# Designing a minibinder against a YlxR family protein

The target was a YlxR family protein from Bacillota.

Target sequence: MKHIPQRMCVACRKMYPQNELIRLVRDNKTGEIKFDCDKKLFGRGAYICKNIDCIRNAEKKRGIERHFKCAVPKELYKAAEELI

Starting minibinder: MVEKIIKEVDKKIKKIFKKNYKHYIKDVKEGKYVGSEVKTDFHDDVFDVIDEVLDKYPGLSKKDIKKIQRFALRKFRKEWRKVKKKFKKALAQ

Modelled complex:
Amino acid sequence: MKHIPQRMCVACRKMYPQNELIRLVRDNKTGEIKFDCDKKLFGRGAYICKNIDCIRNAEKKRGIERHFKCAVPKELYKAAEELI
Amino acid sequence: MVEKIIKEVDKKIKKIFKKNYKHYIKDVKEGKYVGSEVKTDFHDDVFDVIDEVLDKYPGLSKKDIKKIQRFALRKFRKEWRKVKKKFKKALAQ
């Protein structure tokens, strides 16, 4: 059985296995924030539960913006909802 | 105060590397894990340590927070270089 690290959801602040979470990474070259659930991009991960309540709470409280300390387009949160 | 917190971060990063190396190397040997994912996971492990410590000490200045983060990332690079060598030896066996 593969060991799956637990990560904290930026919205609910609870720990979950990484594979149950949406992973986002900010590209150091462009500053663009990308979805990276397959862990193909190196960088600090931001994690959100794969459920609508956590995604909407993260948007309301600007959880992704606070995590990366940068502006985040509203389209990113909408795209996160489409991934669940 | 910052010096005490940095010692705590150092200890926690050493501990998480030691603990998680066992898991990551086992999974790599079993073909369940790609080596590039290992670096990413150790990097996130280090950020989890940073976040845990910063939550424990909420009154830290911006300057002190940056100092702690800089130390943690330097420590990550140092420990990762050691782990990379260990992986090469273990996978050659």

All structures here were predicted, and every binding outcome was computed from them rather than measured.

## The binder's second helix and its neighbours

The first round gave the binder asparagine in place of His43 and tyrosine in place of Phe47, both on helix 2. The histidine had rested on the target's Phe42, Gly43 and Arg44, and the phenylalanine on that same arginine. One would expect this variant to bind more weakly than the starting design, which was kept. Asn43 reached only target Phe42, while the tyrosine covered Gly43 and Arg44. Binder Asp44 lost its hydrogen bond to the backbone of target Gly45, and packing on target Lys39 thinned, suggesting a less snugly seated helix.

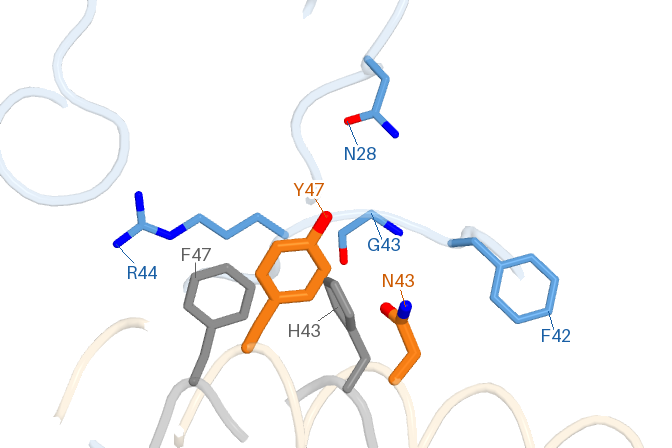
Asparagine in place of His43 and tyrosine in place of Phe47 near target Phe42, Gly43 and Arg44, with old side chains gray, new ones orange and target residues blue. These views use one predicted model apiece and draw its polar contacts as dashes; the discussion ignores those that don't recur across predictions.

Round two put alanine in place of Val28, leucine in place of Thr40, glycine in place of Phe47 and isoleucine in place of Val83. Thr40 had touched target Lys39 and Phe47 target Arg44, while neither valine had a lasting partner. Modelled against the target, the variant showed a large loss in affinity. No reliable complex emerged. Glycine removes a side chain and tends to destabilize helices, which may have contributed.

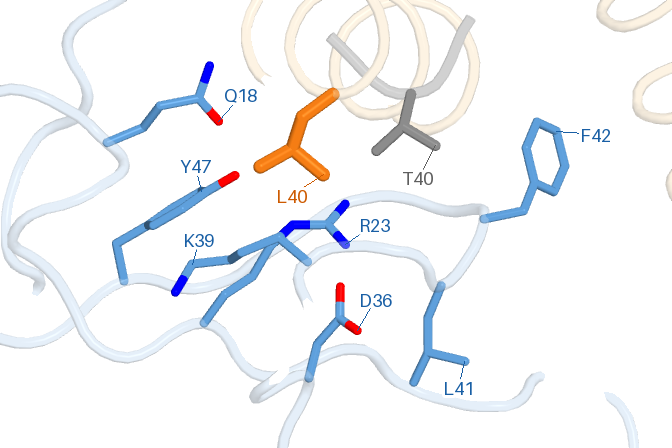
Leucine in place of Thr40, near target Lys39, Leu41 and Phe42.

Round three tried glutamate in place of Thr40, which had leaned on target Lys39, and methionine in place of Phe76, which had reached target Phe42 from helix 3. For this variant, predicted affinity declined steeply. Its placement was uncertain, but a charge introduced near target Phe42, or the loss of an aromatic partner, could have spoiled that hydrophobic patch.

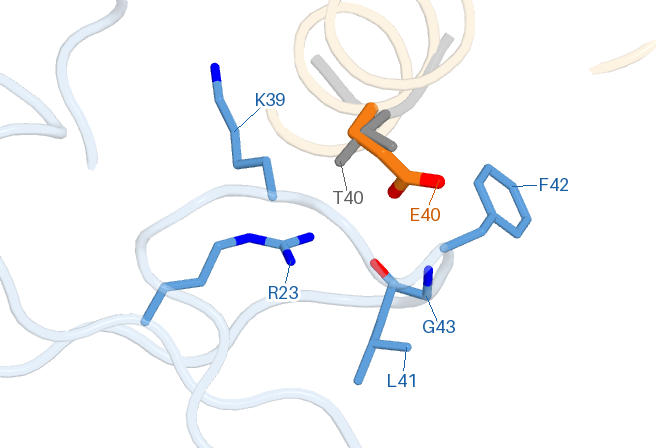
Glutamate in place of Thr40, overlaid on the earlier pose beside target Lys39 and Phe42.

Round four brought valine in place of Tyr24, valine in place of His43, glutamate in place of Asp44 and glutamine in place of Asp48. Tyr24 had lain against target His3 and Pro5, and His43 along the target's Phe42 loop. Asp44 had bonded with target Arg23, Gly45 and Tyr47, and Asp48 with target Arg7. In silico, affinity dropped far below that of the starting design. With no dependable arrangement to inspect, lost packing and disturbed salt bridges were both plausible causes.

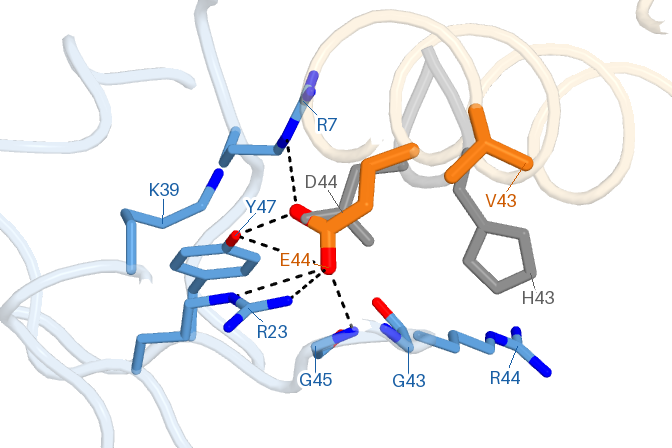
Glutamate in place of Asp44 and valine in place of His43, near target Arg7, Arg23, Arg44 and Tyr47.

## Acidic side chains facing the target's lysines and arginines

Round five placed aspartate where Glu37 had been and glutamine in place of Asp51. The original acids had formed salt bridges with target Lys2 and Arg44, respectively. With these mutations in place, predicted binding fell sharply. The binder found no convincing position, perhaps because shortening one acid and neutralizing the other loosened both ends of the interface.

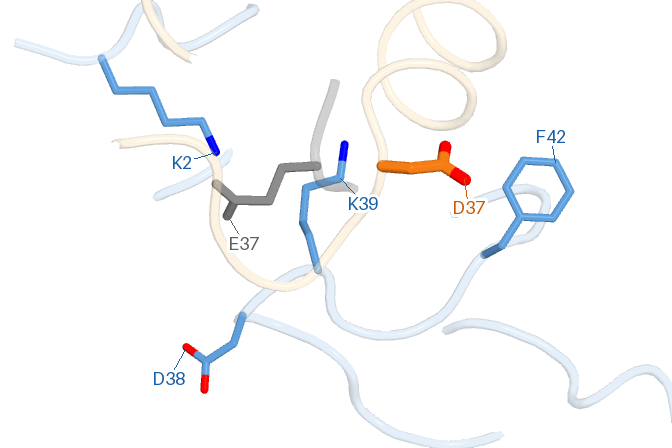
Aspartate in place of Glu37, near target Lys2 and Lys39.

Round six paired glutamate in place of Asp44, the partner of target Arg23, with isoleucine in place of Phe47, which had lain on target Arg44. The prediction marked this as probably a worse binder than the start. The glutamate kept the aspartate's polar bonds and added a salt bridge to target Lys39, and the isoleucine still met Arg44. However, position 44 stopped packing against target Arg7, and binder Asp41 lost its salt bridge to that arginine. The longer acid may have unsettled its neighbours.

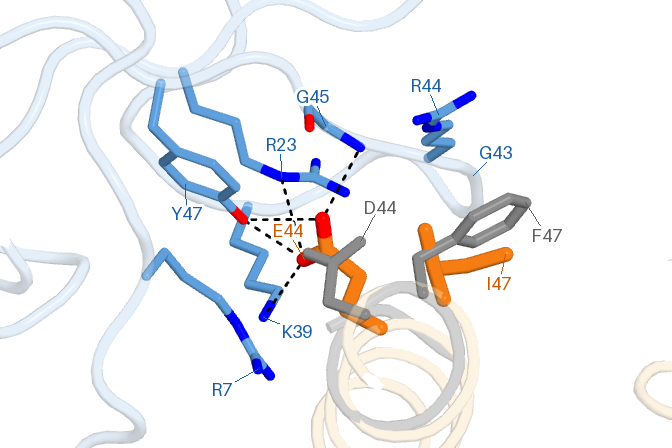
Glutamate in place of Asp44 and isoleucine in place of Phe47, near target Arg23, Lys39 and Arg44.

Round seven introduced serine in place of Asn20, glutamate in place of Asp27, histidine in place of Glu37 and asparagine in place of His43. Asn20 had grazed target His3, Asp27 had hydrogen-bonded to its backbone, Glu37 had paired with target Lys2, and His43 had lined the target's Phe42 loop. One would expect much weaker binding than from the starting design. The modelled complex was too uncertain to read, though losing the charge opposite Lys2 was a reasonable suspect.

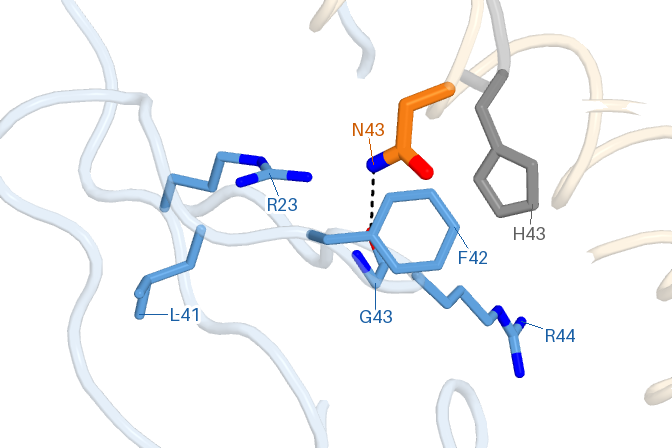
Asparagine in place of His43, beside target Phe42, Gly43 and Arg44.

Round eight used arginine in place of Lys32, a loop residue touching target Lys2, and serine in place of Asp41. That aspartate had formed salt bridges with target Arg7 and Lys39, hydrogen-bonded to Gln18 and rested on Pro5. Assessed against the target, the variant suffered a large predicted loss in affinity. It had no well-defined binding mode, and a short, neutral serine probably could not sustain that network.

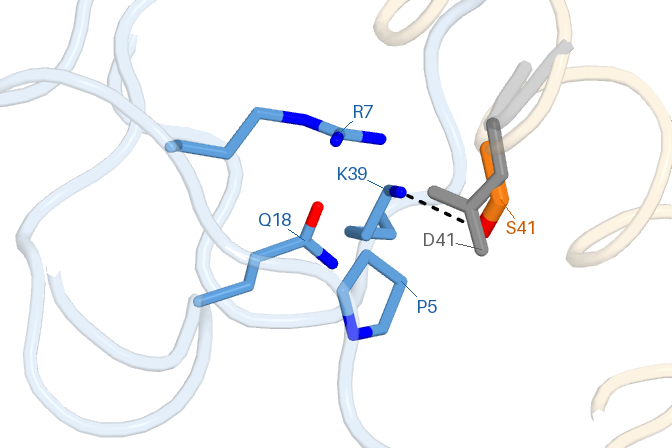
Serine in place of Asp41, among target Pro5, Arg7, Gln18 and Lys39.

## The target's N-terminal stretch and Arg7

Round nine set leucine in place of Tyr24, tyrosine in place of Asp27, glutamate in place of Lys32 and glutamine in place of Asp45. The first three had lined the target's N-terminal stretch, at Lys2, His3 and Pro5, and Asp45 had paired with target Arg7. Computed affinity declined severely. No trustworthy geometry came back, but removing acids that had held the target's His3 backbone and Arg7 could account for it.

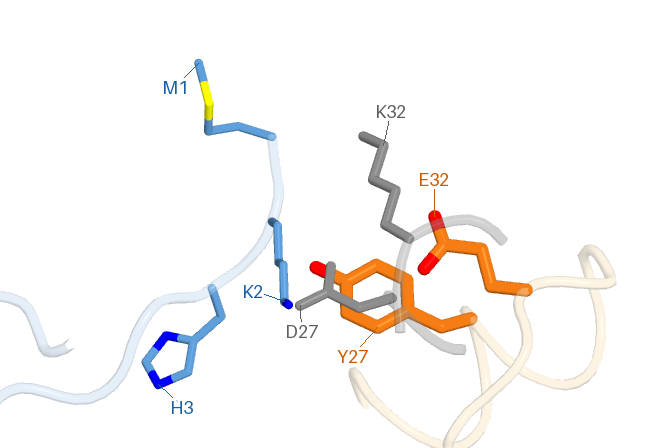
Glutamate in place of Lys32 and tyrosine in place of Asp27, overlaid on the earlier pose near target Met1, Lys2 and His3.

Round ten tested lysine in place of Tyr24, which had covered target His3 and Pro5, and asparagine in place of Asp44, the acid facing target Arg23. In silico, affinity was about level with the starting design, which remained the best design so far. The binder sat differently, however. Asn44 lay against target Arg7, Met8 and Tyr47 and hydrogen-bonded to the Met8 backbone, while Lys24 approached the like charge of target Arg44. The tie therefore said little about whether the original arrangement could spare Asp44.

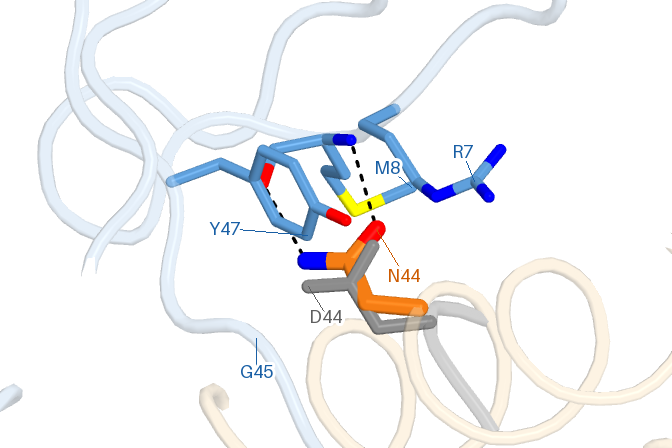
Asparagine in place of Asp44 near target Arg7, Met8 and Tyr47, with the old binder overlaid on the new pose.

Round eleven put tyrosine in place of Asp41 and alanine in place of Asp48, both salt-bridge partners of target Arg7. With the pair in place, modelled binding fell a long way. The tyrosine merely leaned on target Lys39, without the aspartate's polar bonds, and the alanine only packed against Arg7. New contacts with target Met1 and His3 apparently could not make up for the lost charge pairing.

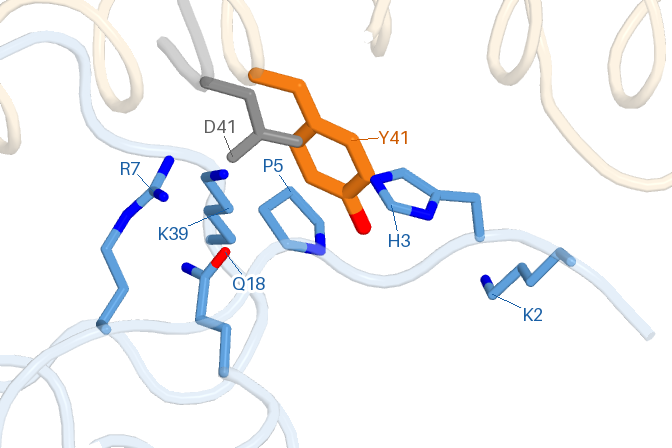
Tyrosine in place of Asp41, near target His3, Pro5, Arg7, Gln18 and Lys39.

Round twelve again had tyrosine in place of Asp41, between target Arg7 and Lys39, now with glycine in place of Asp27, which had touched target Lys2 and His3. It was predicted to be a much worse binder. The model could not settle on a complex. The result fitted a need for aspartate at position 41, although glycine in helix 1 may have cost something too.

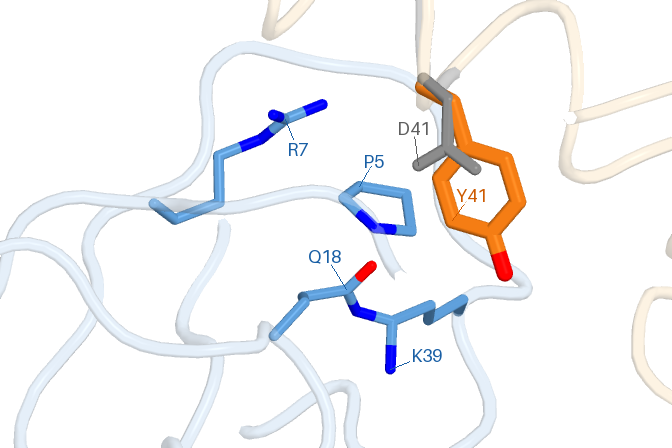
Tyrosine in place of Asp41, among target Pro5, Arg7, Gln18 and Lys39.

## The loop around target Phe42

Round thirteen combined leucine in place of Glu37, arginine in place of Lys39, glutamine in place of His43 and glutamate in place of Asp45. The two acids had paired with target Lys2 and Arg7, and binder Lys39 and His43 had both touched target Phe42. One would expect this variant to bind far more weakly than the starting design. Its docking was unresolved, so contacts offered no explanation, though leucine could not have kept the salt bridge to Lys2.

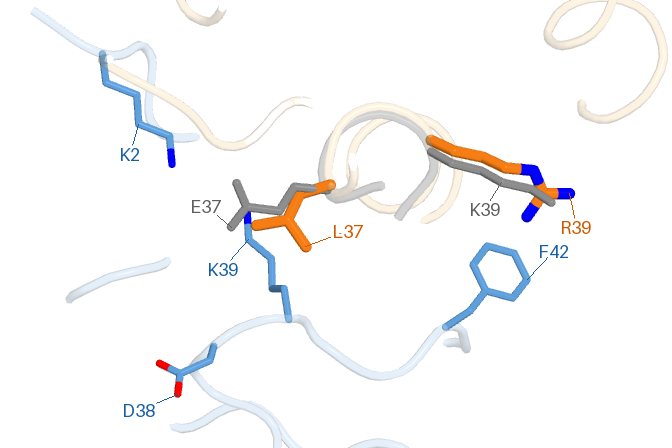
Leucine in place of Glu37 and arginine in place of binder Lys39, overlaid on the earlier pose near target Lys2, Lys39 and Phe42.

Round fourteen combined phenylalanine in place of Ser36, isoleucine in place of Thr40, asparagine in place of His43 and tyrosine in place of Phe47. Ser36 had made no consistent contact, Thr40 had touched target Lys39, and the other two had lain along the target's loop from Phe42 to Arg44. Modelled against the target, the variant gained affinity, and all four mutations were carried forward.

Phe36 now spread over target Lys40, Leu41 and Phe42, and Ile40 met target Phe42 as well as Lys39. Asn43 touched target Phe42, and the new tyrosine target Arg44. Because those last two mutations had fared worse on their own in the first round, the gain probably came from hydrophobic packing by Phe36, Ile40 or both. Binder Tyr33 also acquired a hydrogen bond to target Lys39, while Asp41 gave up its salt bridge to target Arg7.

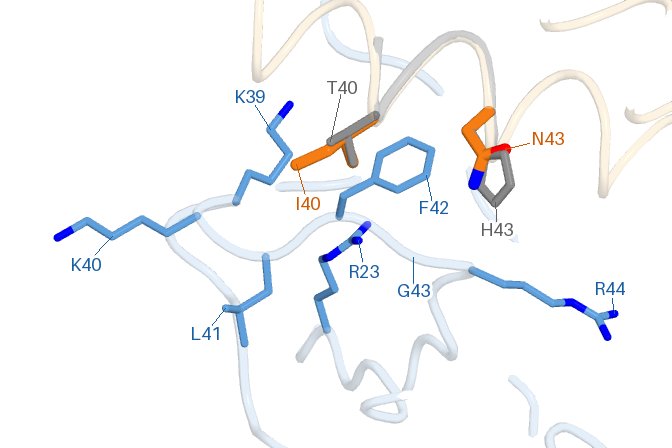
Isoleucine in place of Thr40 and asparagine in place of His43, beside the target's loop from Lys39 to Arg44.

## The binder's connecting loop and target Lys2

Round fifteen put lysine in place of Glu30, which had no regular partner, and glutamate in place of Lys32, which by then only brushed target Met1 and Lys2. For this variant, predicted affinity improved, making it the best design so far. Glu32 hydrogen-bonded to the backbone of target Lys2 and Lys30 skimmed target Met1, although the Tyr33 hydrogen bond disappeared. An acid plausibly suited the target's positively charged N-terminus better than a lysine did. Still, Glu32 was never tested alone, and it had not rescued round nine.

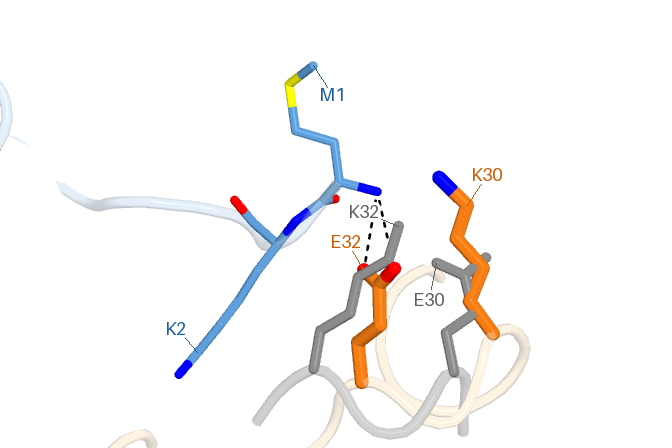
Glutamate in place of Lys32 and lysine in place of Glu30, near target Met1 and Lys2.

## The middle of helix 2

Round sixteen tried tyrosine in place of Asp27, glutamate in place of Lys39, proline in place of Ile40 and glutamine in place of Asp45. Asp27 had held target Lys2 and His3, binder Lys39 and Ile40 had pressed on target Phe42, and Asp45 had paired with target Arg7. In silico, affinity sank far below that of the best design so far. No credible complex formed in the model. Proline may have distorted the helix, and the same replacements of Asp27 and Asp45 had featured in round nine's decline.

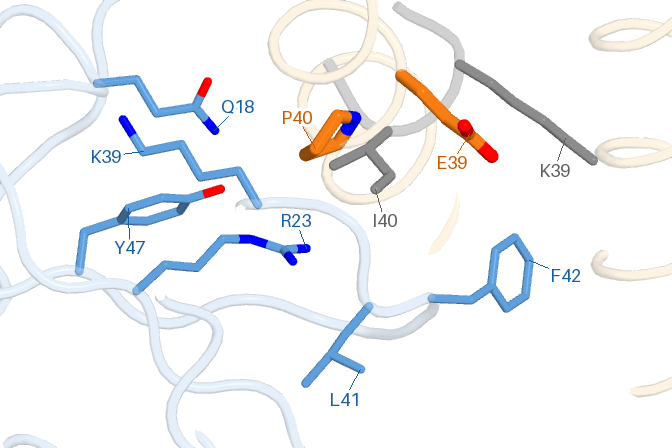
Proline in place of Ile40 and glutamate in place of binder Lys39, near target Lys39, Leu41 and Phe42.

Round seventeen brought alanine in place of Val34, glutamate in place of Lys39, valine in place of Ile40 and proline in place of Asp44. Val34 had lacked a stable contact, the next two had touched target Phe42, and Asp44 had bonded with target Arg23, Gly45 and Tyr47. With these in place, predicted binding fell heavily. The binder's position was indeterminate. Proline was the likeliest culprit, since it both removes the carboxylate and interrupts helical hydrogen bonding.

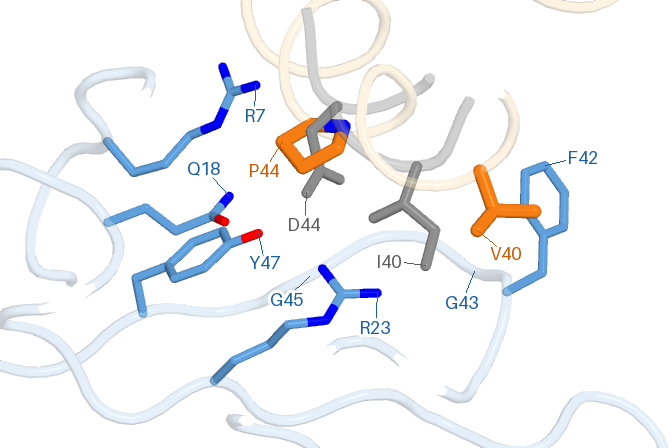
Proline in place of Asp44 and valine in place of Ile40, overlaid on the earlier pose near target Arg23, Phe42, Gly45 and Tyr47.

Round eighteen used asparagine in place of His23, valine in place of Glu37, tryptophan in place of Asp41 and glutamate in place of Tyr47. On the target, His23 had touched His3, Glu37 had paired with Lys2, Asp41 had bonded with Arg7, Gln18 and Lys39, and the tyrosine had covered Arg44. The prediction pointed to a much worse binder than the best design so far. The binder shifted, leaving Asn23 without a partner. Val37 met target Arg66, Trp41 target Arg44 and Lys69, and Glu47 target Pro5 and Gln6. These contacts seemingly could not replace the salt bridges and the hold on target Lys2 and His3.

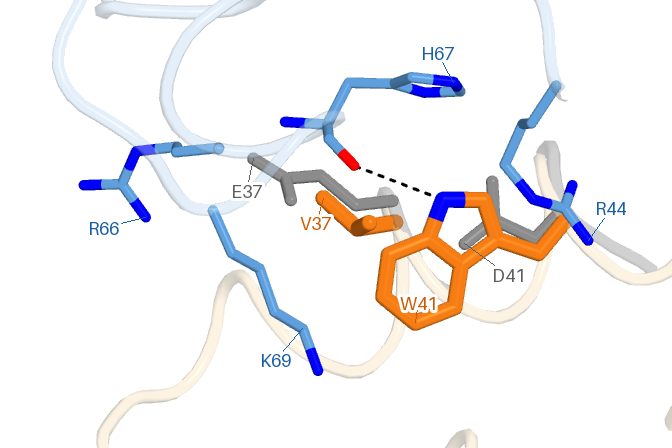
Tryptophan in place of Asp41 and valine in place of Glu37 near target Arg44, Arg66 and Lys69, with the old binder overlaid on the new pose.

## The interface as a whole

The best design overall came from round fifteen and differed from the start at Lys30, Glu32, Phe36, Ile40, Asn43 and Tyr47. It was predicted to bind far better than the starting design, through a confidently modelled interface.

Final sequence: MVEKIIKEVDKKIKKIFKKNYKHYIKDVKKGEYVGFEVKIDFNDDVYDVIDEVLDKYPGLSKKDIKKIQRFALRKFRKEWRKVKKKFKKALAQ

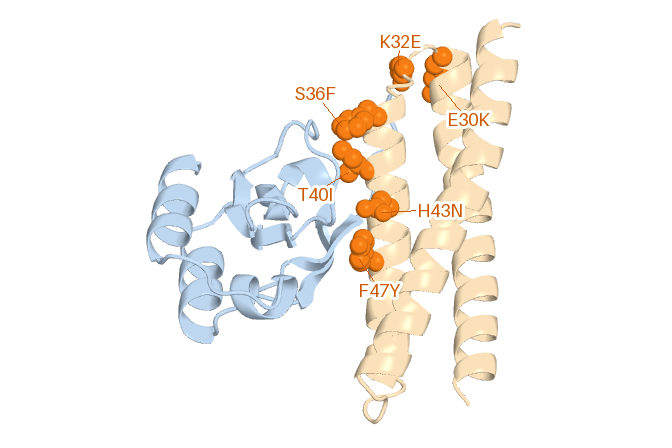
The final complex, with the target pale blue, the binder pale orange and side chains that differ from the start as orange spheres.

The predictions favored an acidic face on helix 2 against this basic surface. Binder Asp41 sat among target Arg7, Gln18 and Lys39, and Asp44 against target Arg23, Gly45 and Tyr47. Around them, Glu37 paired with target Lys2, Asp45 and Asp48 with target Arg7, and Asp51 with target Arg44.

They also favored hydrophobic cover for target Phe42, supplied by binder Phe36, Ile40 and Phe76, and an aromatic ring at binder position 47 over target Arg44. The target's N-terminus was best served by the rings of binder His23 and Tyr24 and by acids at positions 27 and 32 that could hydrogen-bond to its backbone.

The models argued against proline or glycine within the contacting helices, bulky or neutral residues at position 41, and, in most combinations, removing or resizing the interface acids. Because mutations always came in groups, each of these single-position preferences remained an inference.